# Reading the interface of a minibinder for a SIMPL domain protein

Our starting design is an 82-residue minibinder that pairs its third strand with a strand of the target and lays its helix against a tyrosine-rich target helix. The target is a SIMPL domain-containing protein from Aquimarina. Every structure and binding outcome here is computed, not measured.

Target sequence: MKKLVFIVFLLTVTSVISQENNATLTIVGEANKQIEIDSYSLTISLRQIVANGNLNFELASLSQTTQNYKDKLKTIGVDFSKFKKNVLYQLYASYSEVNDVSYYNYATTSEEEMIKIIKQKMNGLTIVQVEAVAKEKNNTEWSALTLAAIEDAKVKAKKTADHLNKKLGRIVKVENSDSRTQYINMYKPREIQKHLVTVTFTLE

Starting binder: MRERWLVIRVERHGDWLNINVYEADEDNDPLVLRDPRGRRLRSFLVPYDGDDQAAARVAEFVRFYAFLYPGYRVEPAYRLLR

Structure prediction before any mutation:
Amino acid sequence: MKKLVFIVFLLTVTSVISQENNATLTIVGEANKQIEIDSYSLTISLRQIVANGNLNFELASLSQTTQNYKDKLKTIGVDFSKFKKNVLYQLYASYSEVNDVSYYNYATTSEEEMIKIIKQKMNGLTIVQVEAVAKEKNNTEWSALTLAAIEDAKVKAKKTADHLNKKLGRIVKVENSDSRTQYINMYKPREIQKHLVTVTFTLE
Amino acid sequence: MRERWLVIRVERHGDWLNINVYEADEDNDPLVLRDPRGRRLRSFLVPYDGDDQAAARVAEFVRFYAFLYPGYRVEPAYRLLR
């Protein structure tokens, strides 16, 4: 009994001992990323109006709906000619919609102007979406964020290595998740976001 | 083959819906991840005009993103509506 238990324990210990030493430690590093708003982007649709969804009973053509919206925008000093067809939505509509419909984009740097436009309501008009567009960062700004995130990862990795009674070694991999894409959380557009990098270190 | 999908996460904030579009797969569910790390593709506002109209708008976004991303499964999620 004792010899069998010792043999089983020895086999278990041998399996653990035969595992390769931990050669690496992977940590996610963070840096604060401040996003600046460059402009606001609006997508709308203008649609033919029909009675009870019946195309045979048109109440207003797409052309009439469009003219009504032009006139409405004029009362608030907005020039509809600055609205541009949304090619992608228009292509989608040609595949998926039976009513006459046009999709338009409008962009402005003025939050006040955007608010005035989205308050306009009429039959045949839909506010499809409102977005804030982030100011692009240059290569120097992106490099600084990545370096700051790597430094954060080094601090975290050192602390973990110390708890493991190991020495933190060199960096062997840095994964930046592709993205120089900046999105703005439209609910909290001025929140500070994080730039993240995944860093792999050797352990000695 | 692993399935890939887009999650359209809908949050109501007063008279607005905040729509966030995430990429997901079997290993990376943005509804579970606290920070999906670059899986968020878009964030925008849509007017909230009542529950029936909100559902219709979300359904339209599902169809639109399925058109844009053929081969992805597109799923809506209402996790934060309270």

Each design makes changes to the parent sequence, the best binder so far.

## The loop and the helix

Problem: Binder Arg37 sits in a loop, with no lasting target contact. Consider R37F. Does it raise, lower, or preserve predicted binding?

Solution: It roughly preserves it, and the parent sequence stays. Phe37 finds no partner either. The pose shifts, and binder Ser43 and Glu60 let go of target Ile184 and Tyr92, respectively, at little apparent cost.

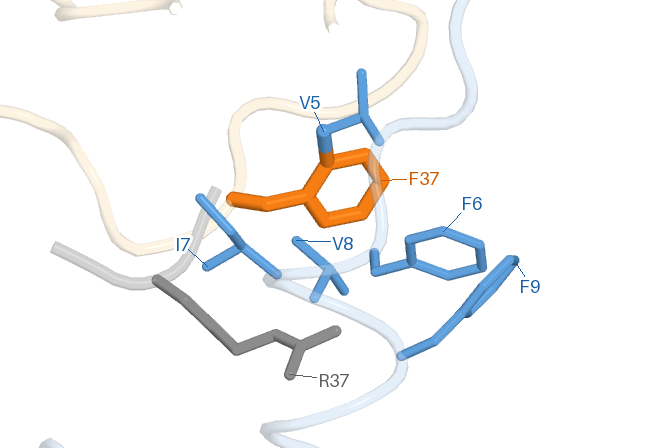
R37F with target Val5 to Phe9, the old binder overlaid on the new pose; old side chains are gray, new ones orange and target residues blue. These views use one predicted model apiece and draw its polar contacts as dashes; the text follows the consensus of the predictions, so the two can differ.

Problem: Arg63, on the binder helix, only grazes target Tyr92. Would R63I tighten or loosen the modelled grip?

Solution: Loosen it greatly. No reliable pose emerges, a collapse that so faint a contact does not explain.

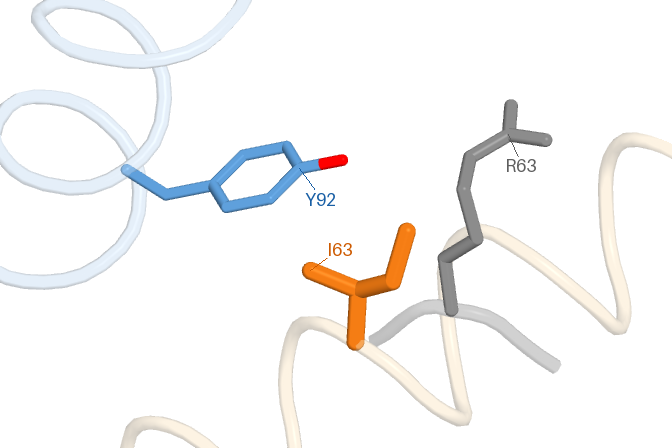
R63I beside target Tyr92.

Problem: If we swap in R37S at the unengaged loop arginine, does the binder hold on any differently?

Solution: Not really; the prediction is about the same, and we keep the parent sequence. Ser37 also makes no lasting contact, suggesting this position matters little.

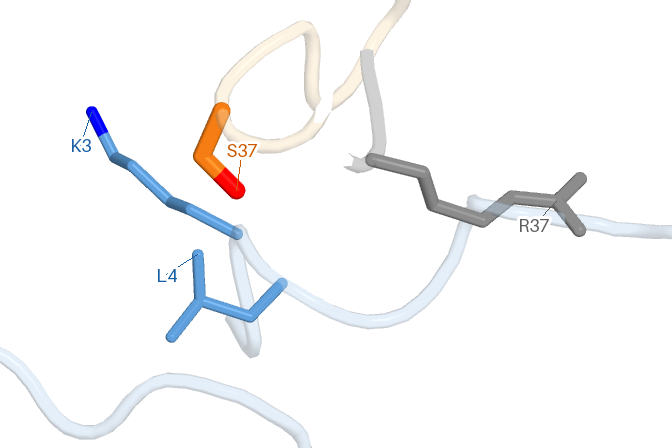
R37S with target Lys3 and Leu4, the old binder overlaid on the new pose.

## Strand 3 and the helix face

Problem: Binder Phe44, on strand 3, rests on target Gln129 and Glu131. Helix residue Glu60 packs against and hydrogen-bonds to target Tyr92, near target Glu97, while Ala77 on strand 4 has no partner. Consider F44M, E60R and A77P. Do they raise, lower, or preserve predicted binding?

Solution: They lower it sharply. Met44 keeps both contacts, but Arg60 merely brushes Tyr92 and Glu97. Pro77 stays off the target and, lacking a backbone NH, may disturb its strand. No single change can be blamed.

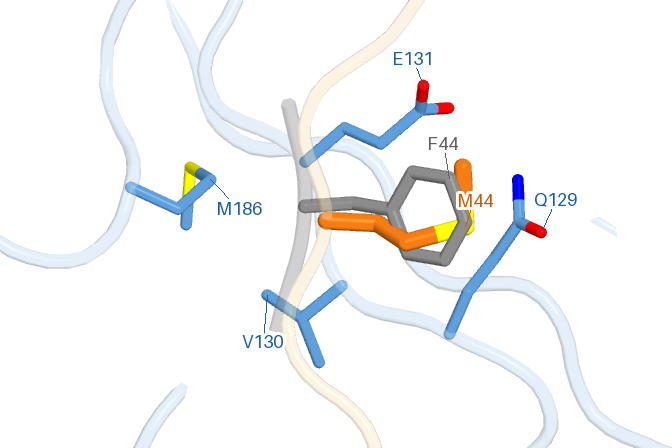
F44M with target Gln129, Val130, Glu131 and Met186.

Problem: Would E60F, replacing that glutamate against target Tyr92, tighten or loosen the modelled grip?

Solution: Tighten it, and E60F joins the parent sequence. Phe60 nestles against target Tyr89, Tyr92 and Tyr103, and binder Phe64 now reaches target Leu88. Aromatic packing, plus relief from repulsion with target Glu97, probably outweighs the lost hydrogen bond.

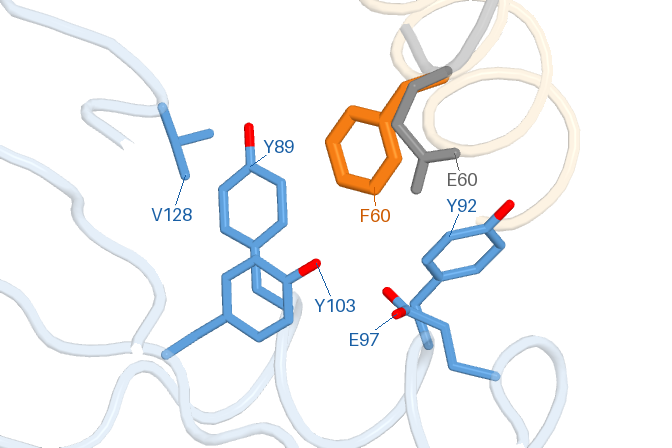
E60F with target Tyr89, Tyr92, Glu97 and Tyr103.

Problem: Binder loop residue Arg40 leans on target Tyr183. On the binder helix, Phe61 meets target Val128, and Phe64 covers target Leu88, Tyr89 and Tyr92. If we swap in R40Q, F61L and F64L, does the hold differ?

Solution: Yes, the predicted hold is far weaker. Gln40 keeps Tyr183, but Leu61 loses Val128, Leu64 loses Leu88, and binder Phe60 slips off Tyr89. The leucines may be too small to fill this surface.

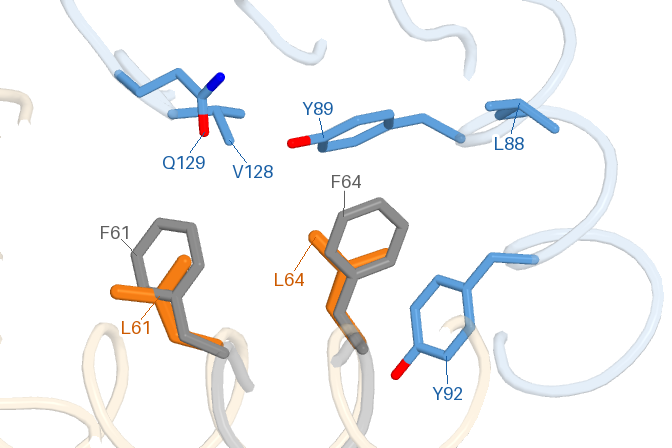
F61L and F64L with target Leu88, Tyr89, Tyr92 and Val128.

Problem: Consider F44Y, adding a hydroxyl to the ring on target Gln129 and Glu131. Does it raise, lower, or preserve predicted binding?

Solution: It lowers it. Tyr44 keeps both partners, but binder Asn18 and Leu41 lose hydrogen bonds to target Asn185 and Tyr183, and binder Phe61 leaves target Val128. Accommodating the hydroxyl may unsettle the wider fit.

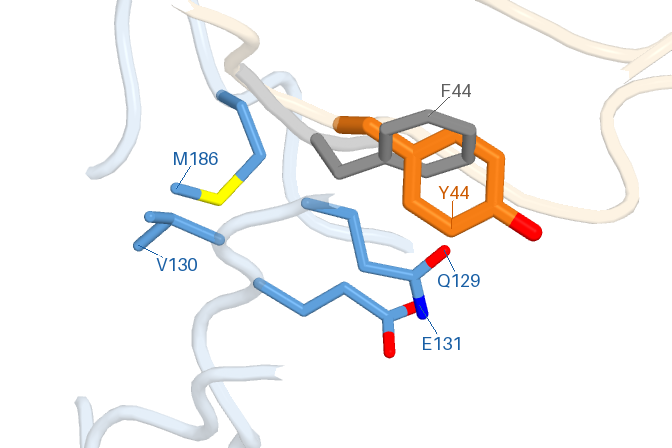
F44Y with target Gln129 and Glu131.

Problem: Binder His13 and Asn18, on strands 1 and 2, touch target Tyr187, and Asn18 hydrogen-bonds to target Asn185. Binder Phe60 sits in the target's tyrosine cluster. Would H13N, N18Y and F60I tighten or loosen the modelled grip?

Solution: Loosen it greatly. Asn13 hardly reaches Tyr187, though Tyr18 meets it and target Met186. Ile60 trades the tyrosines for target Ala93, and binder Phe61, Phe64 and Phe67 all shed contacts. New packing along strand 3 apparently cannot compensate.

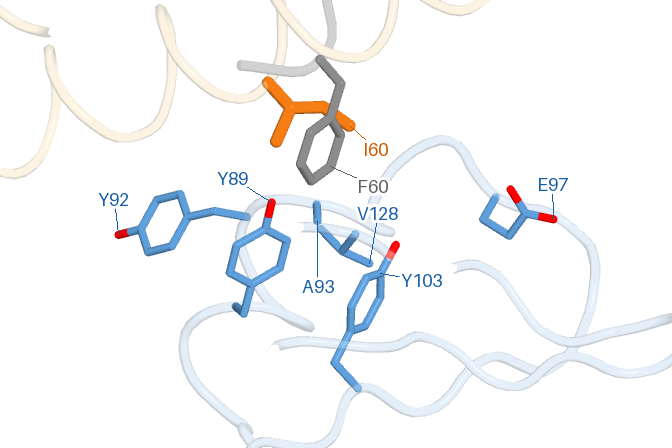
F60I with target Tyr89, Tyr92, Ala93 and Tyr103.

## The strand pairing and the tyrosine cluster

Problem: Binder Arg40 and the backbone of Leu41 engage target Tyr183. Further along strand 3, Leu45 pairs backbones with target Val130 and rests on target Met186. If we swap in R40Y, L41W and L45K, does the hold differ?

Solution: Yes, it is predicted to weaken. Tyr40 keeps Tyr183, and Lys45 keeps both partners while adding a hydrogen bond to the Met186 backbone. Trp41 loses contact, however. Its bulk, or a charge beside the methionine, could be responsible.

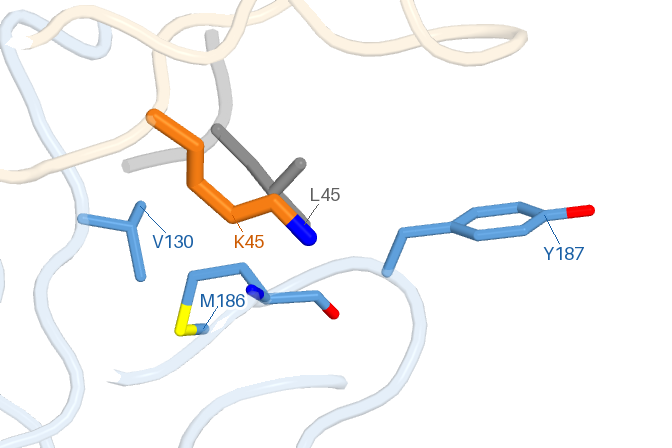
L45K with target Val130, Met186 and Tyr187.

Problem: Consider R37E, L45F and F64Q, which replace the free loop arginine, the leucine on target Val130 and Met186, and the ring on target Leu88, Tyr89 and Tyr92. Do they raise, lower, or preserve predicted binding?

Solution: They lower it drastically, leaving no dependable pose. Since position 37 tolerates other changes, crowding at 45 or lost hydrophobic packing at 64 seems the likelier cause.

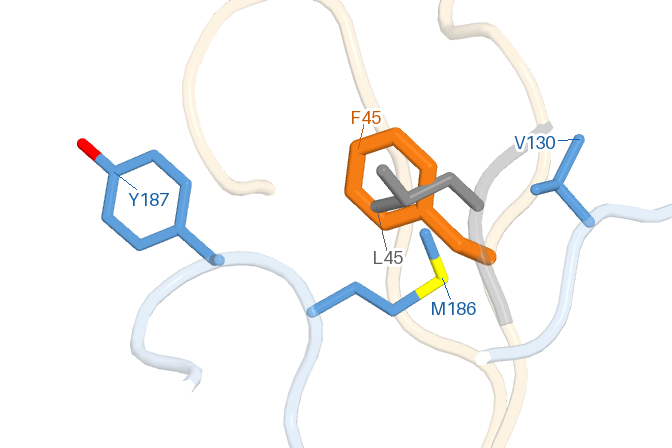
L45F with target Val130, Met186 and Tyr187.

Problem: Binder Phe60 contacts target Tyr89, Tyr92 and Tyr103. Would F60N tighten or loosen the modelled grip?

Solution: Loosen it. Asn60 retains only Tyr92, with a hydrogen bond, and binder Phe64 loses target Leu88. Binder Val46 and Arg63 gain some packing, but a small polar side chain seems a poor substitute for the broad ring.

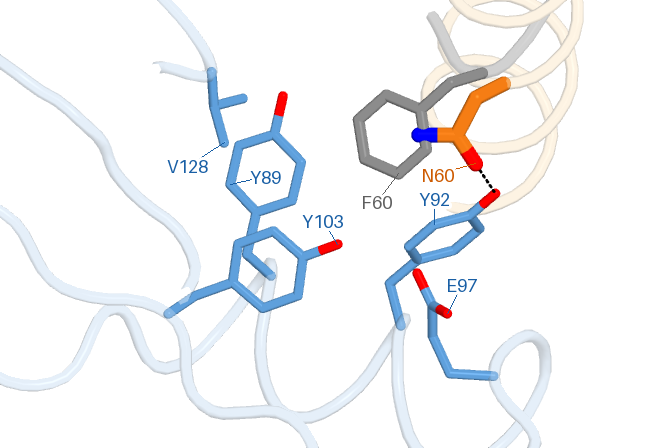
F60N with target Tyr89, Tyr92 and Tyr103.

Problem: Binder His13 touches target Tyr187, Ser43 hydrogen-bonds to the target backbone at Ile184 and Met186, and Phe44 covers target Gln129 and Glu131. If we swap in H13Y, S43R and F44K, does the hold differ?

Solution: Yes, the predicted hold weakens. Tyr13 keeps Tyr187, and Lys44 gains a hydrogen bond to Gln129 and a salt bridge with Glu131. But Arg43 gives up the backbone bonds to lean on target Tyr183, the pose shifts, and binder Asn18 and Leu41 lose their contacts. Those losses probably outweigh the gains.

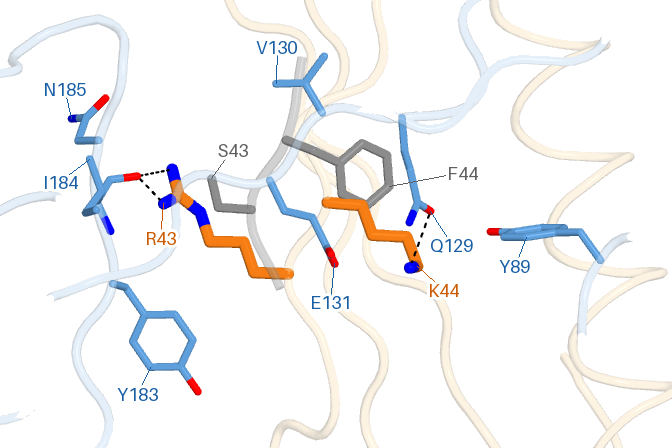
S43R and F44K with target Gln129, Glu131, Tyr183 and Ile184.

Problem: Binder Arg42, on strand 3, forms a salt bridge with target Glu131. Phe60 spans the target tyrosines, and in this parent sequence Arg63 hydrogen-bonds to target Tyr92. Consider R42Y, F60H and R63F. Do they raise, lower, or preserve predicted binding?

Solution: They lower it steeply. Tyr42 has no stable partner, while His60 and Phe63 only skim the target. Rings alone appear insufficient, though the three effects cannot be separated.

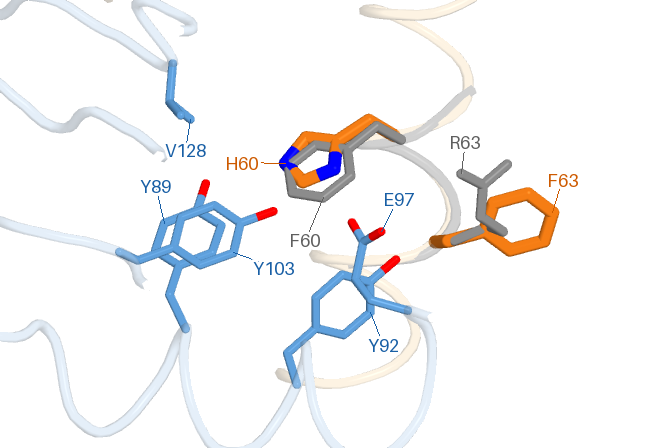
F60H and R63F with target Tyr89, Tyr92 and Tyr103.

## The sheet and the flanks of the helix

Problem: Binder Leu41 hydrogen-bonds to target Tyr183 through its backbone. Would L41A tighten or loosen the modelled grip?

Solution: Neither, likely, so the parent sequence stands. Ala41 packs against Tyr183 instead, and binder Asn20 and Ser43 also pick up that tyrosine, perhaps offsetting the lost bond.

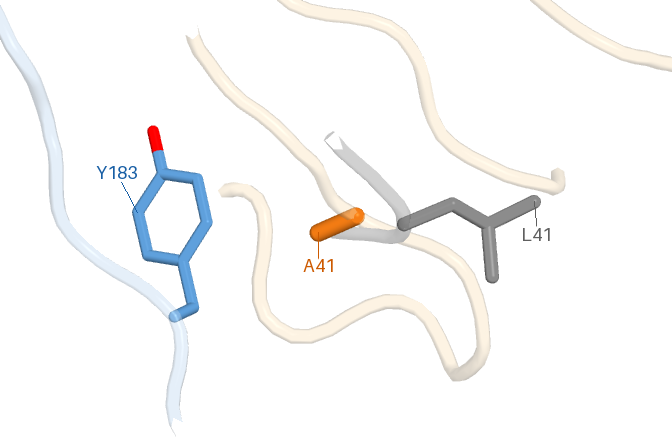
L41A beside target Tyr183.

Problem: Binder Asn18 engages target Asn185 and Tyr187, Leu45 meets target Val130 and Met186, and helix residue Leu68 touches target Leu88. If we swap in N18D, L45A and L68W, does the hold differ?

Solution: Yes, the binder is predicted to hold on better, and all three changes enter the parent sequence. Trp68 covers target Leu88 and Leu91 and hydrogen-bonds to the Leu88 backbone, while binder Phe67 gives up Leu91. Asp18 keeps only Tyr187, and Ala45 retains both partners. Binder Trp16 gains target Val130, and Ser43 gains target Tyr183. The indole's size and NH may help, as may room freed by alanine, but no change is tested alone.

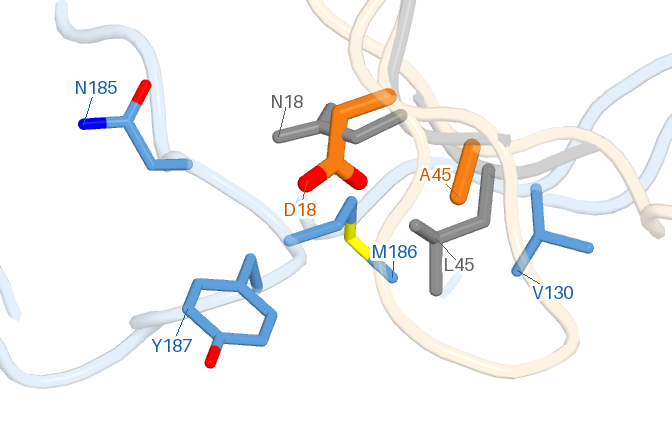
N18D and L45A with target Val130, Asn185, Met186 and Tyr187.

Problem: Binder His13 rests on target Tyr187, Arg42 now just brushes target Tyr183, and helix residue Arg57 hydrogen-bonds to the backbone of target Ile127. Consider H13I, R42E and R57Y. Do they raise, lower, or preserve predicted binding?

Solution: They lower it severely, and no convincing pose remains. Losing the Arg57 bond or placing an acid near target Glu131 might contribute, but there are no reliable contacts to check.

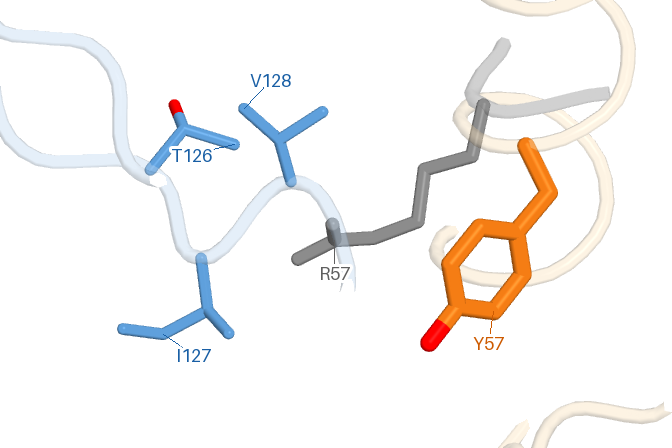
R57Y with target Thr126, Ile127 and Val128, the variant overlaid on the parent's pose.

## The whole interface

The best design carries N18D, L45A, E60F and L68W. It is predicted to bind far better than the start, with a confidently modelled interface.

Final binder: MRERWLVIRVERHGDWLDINVYEADEDNDPLVLRDPRGRRLRSFAVPYDGDDQAAARVAFFVRFYAFWYPGYRVEPAYRLLR

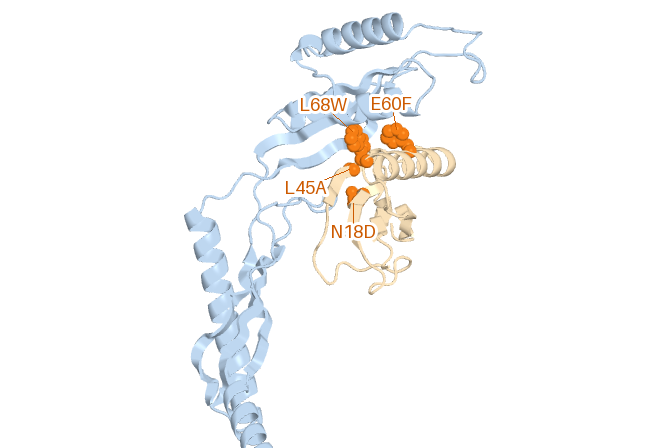
The final complex, with the target pale blue, the binder pale orange and side chains that differ from the start as orange spheres.

The predictions favor large aromatic side chains along the binder helix: Phe60 in the target's tyrosine cluster, Phe61 on target Val128, and Phe64, Phe67 and Trp68 along target Leu88 to Tyr95. The evidence is cleanest at position 60, where phenylalanine beats both glutamate and asparagine.

On the binder sheet, they favor backbone pairing between position 45 and target Val130, for which alanine suffices, alongside Phe44 and a small hydrogen-bonding residue like Ser43. The best design also keeps His13 and Asp18 on target Tyr187, Trp16 on target Ile118 and Val130, and Arg57 bonded to the target Ile127 backbone.

Binder position 37 looks tolerant, and 41 accepts alanine. The predictions argue against replacing Arg63 with a hydrophobic residue, adding a hydroxyl to Phe44 and, less certainly, shrinking the helix's other rings or putting bulky or charged side chains at 43 and 45.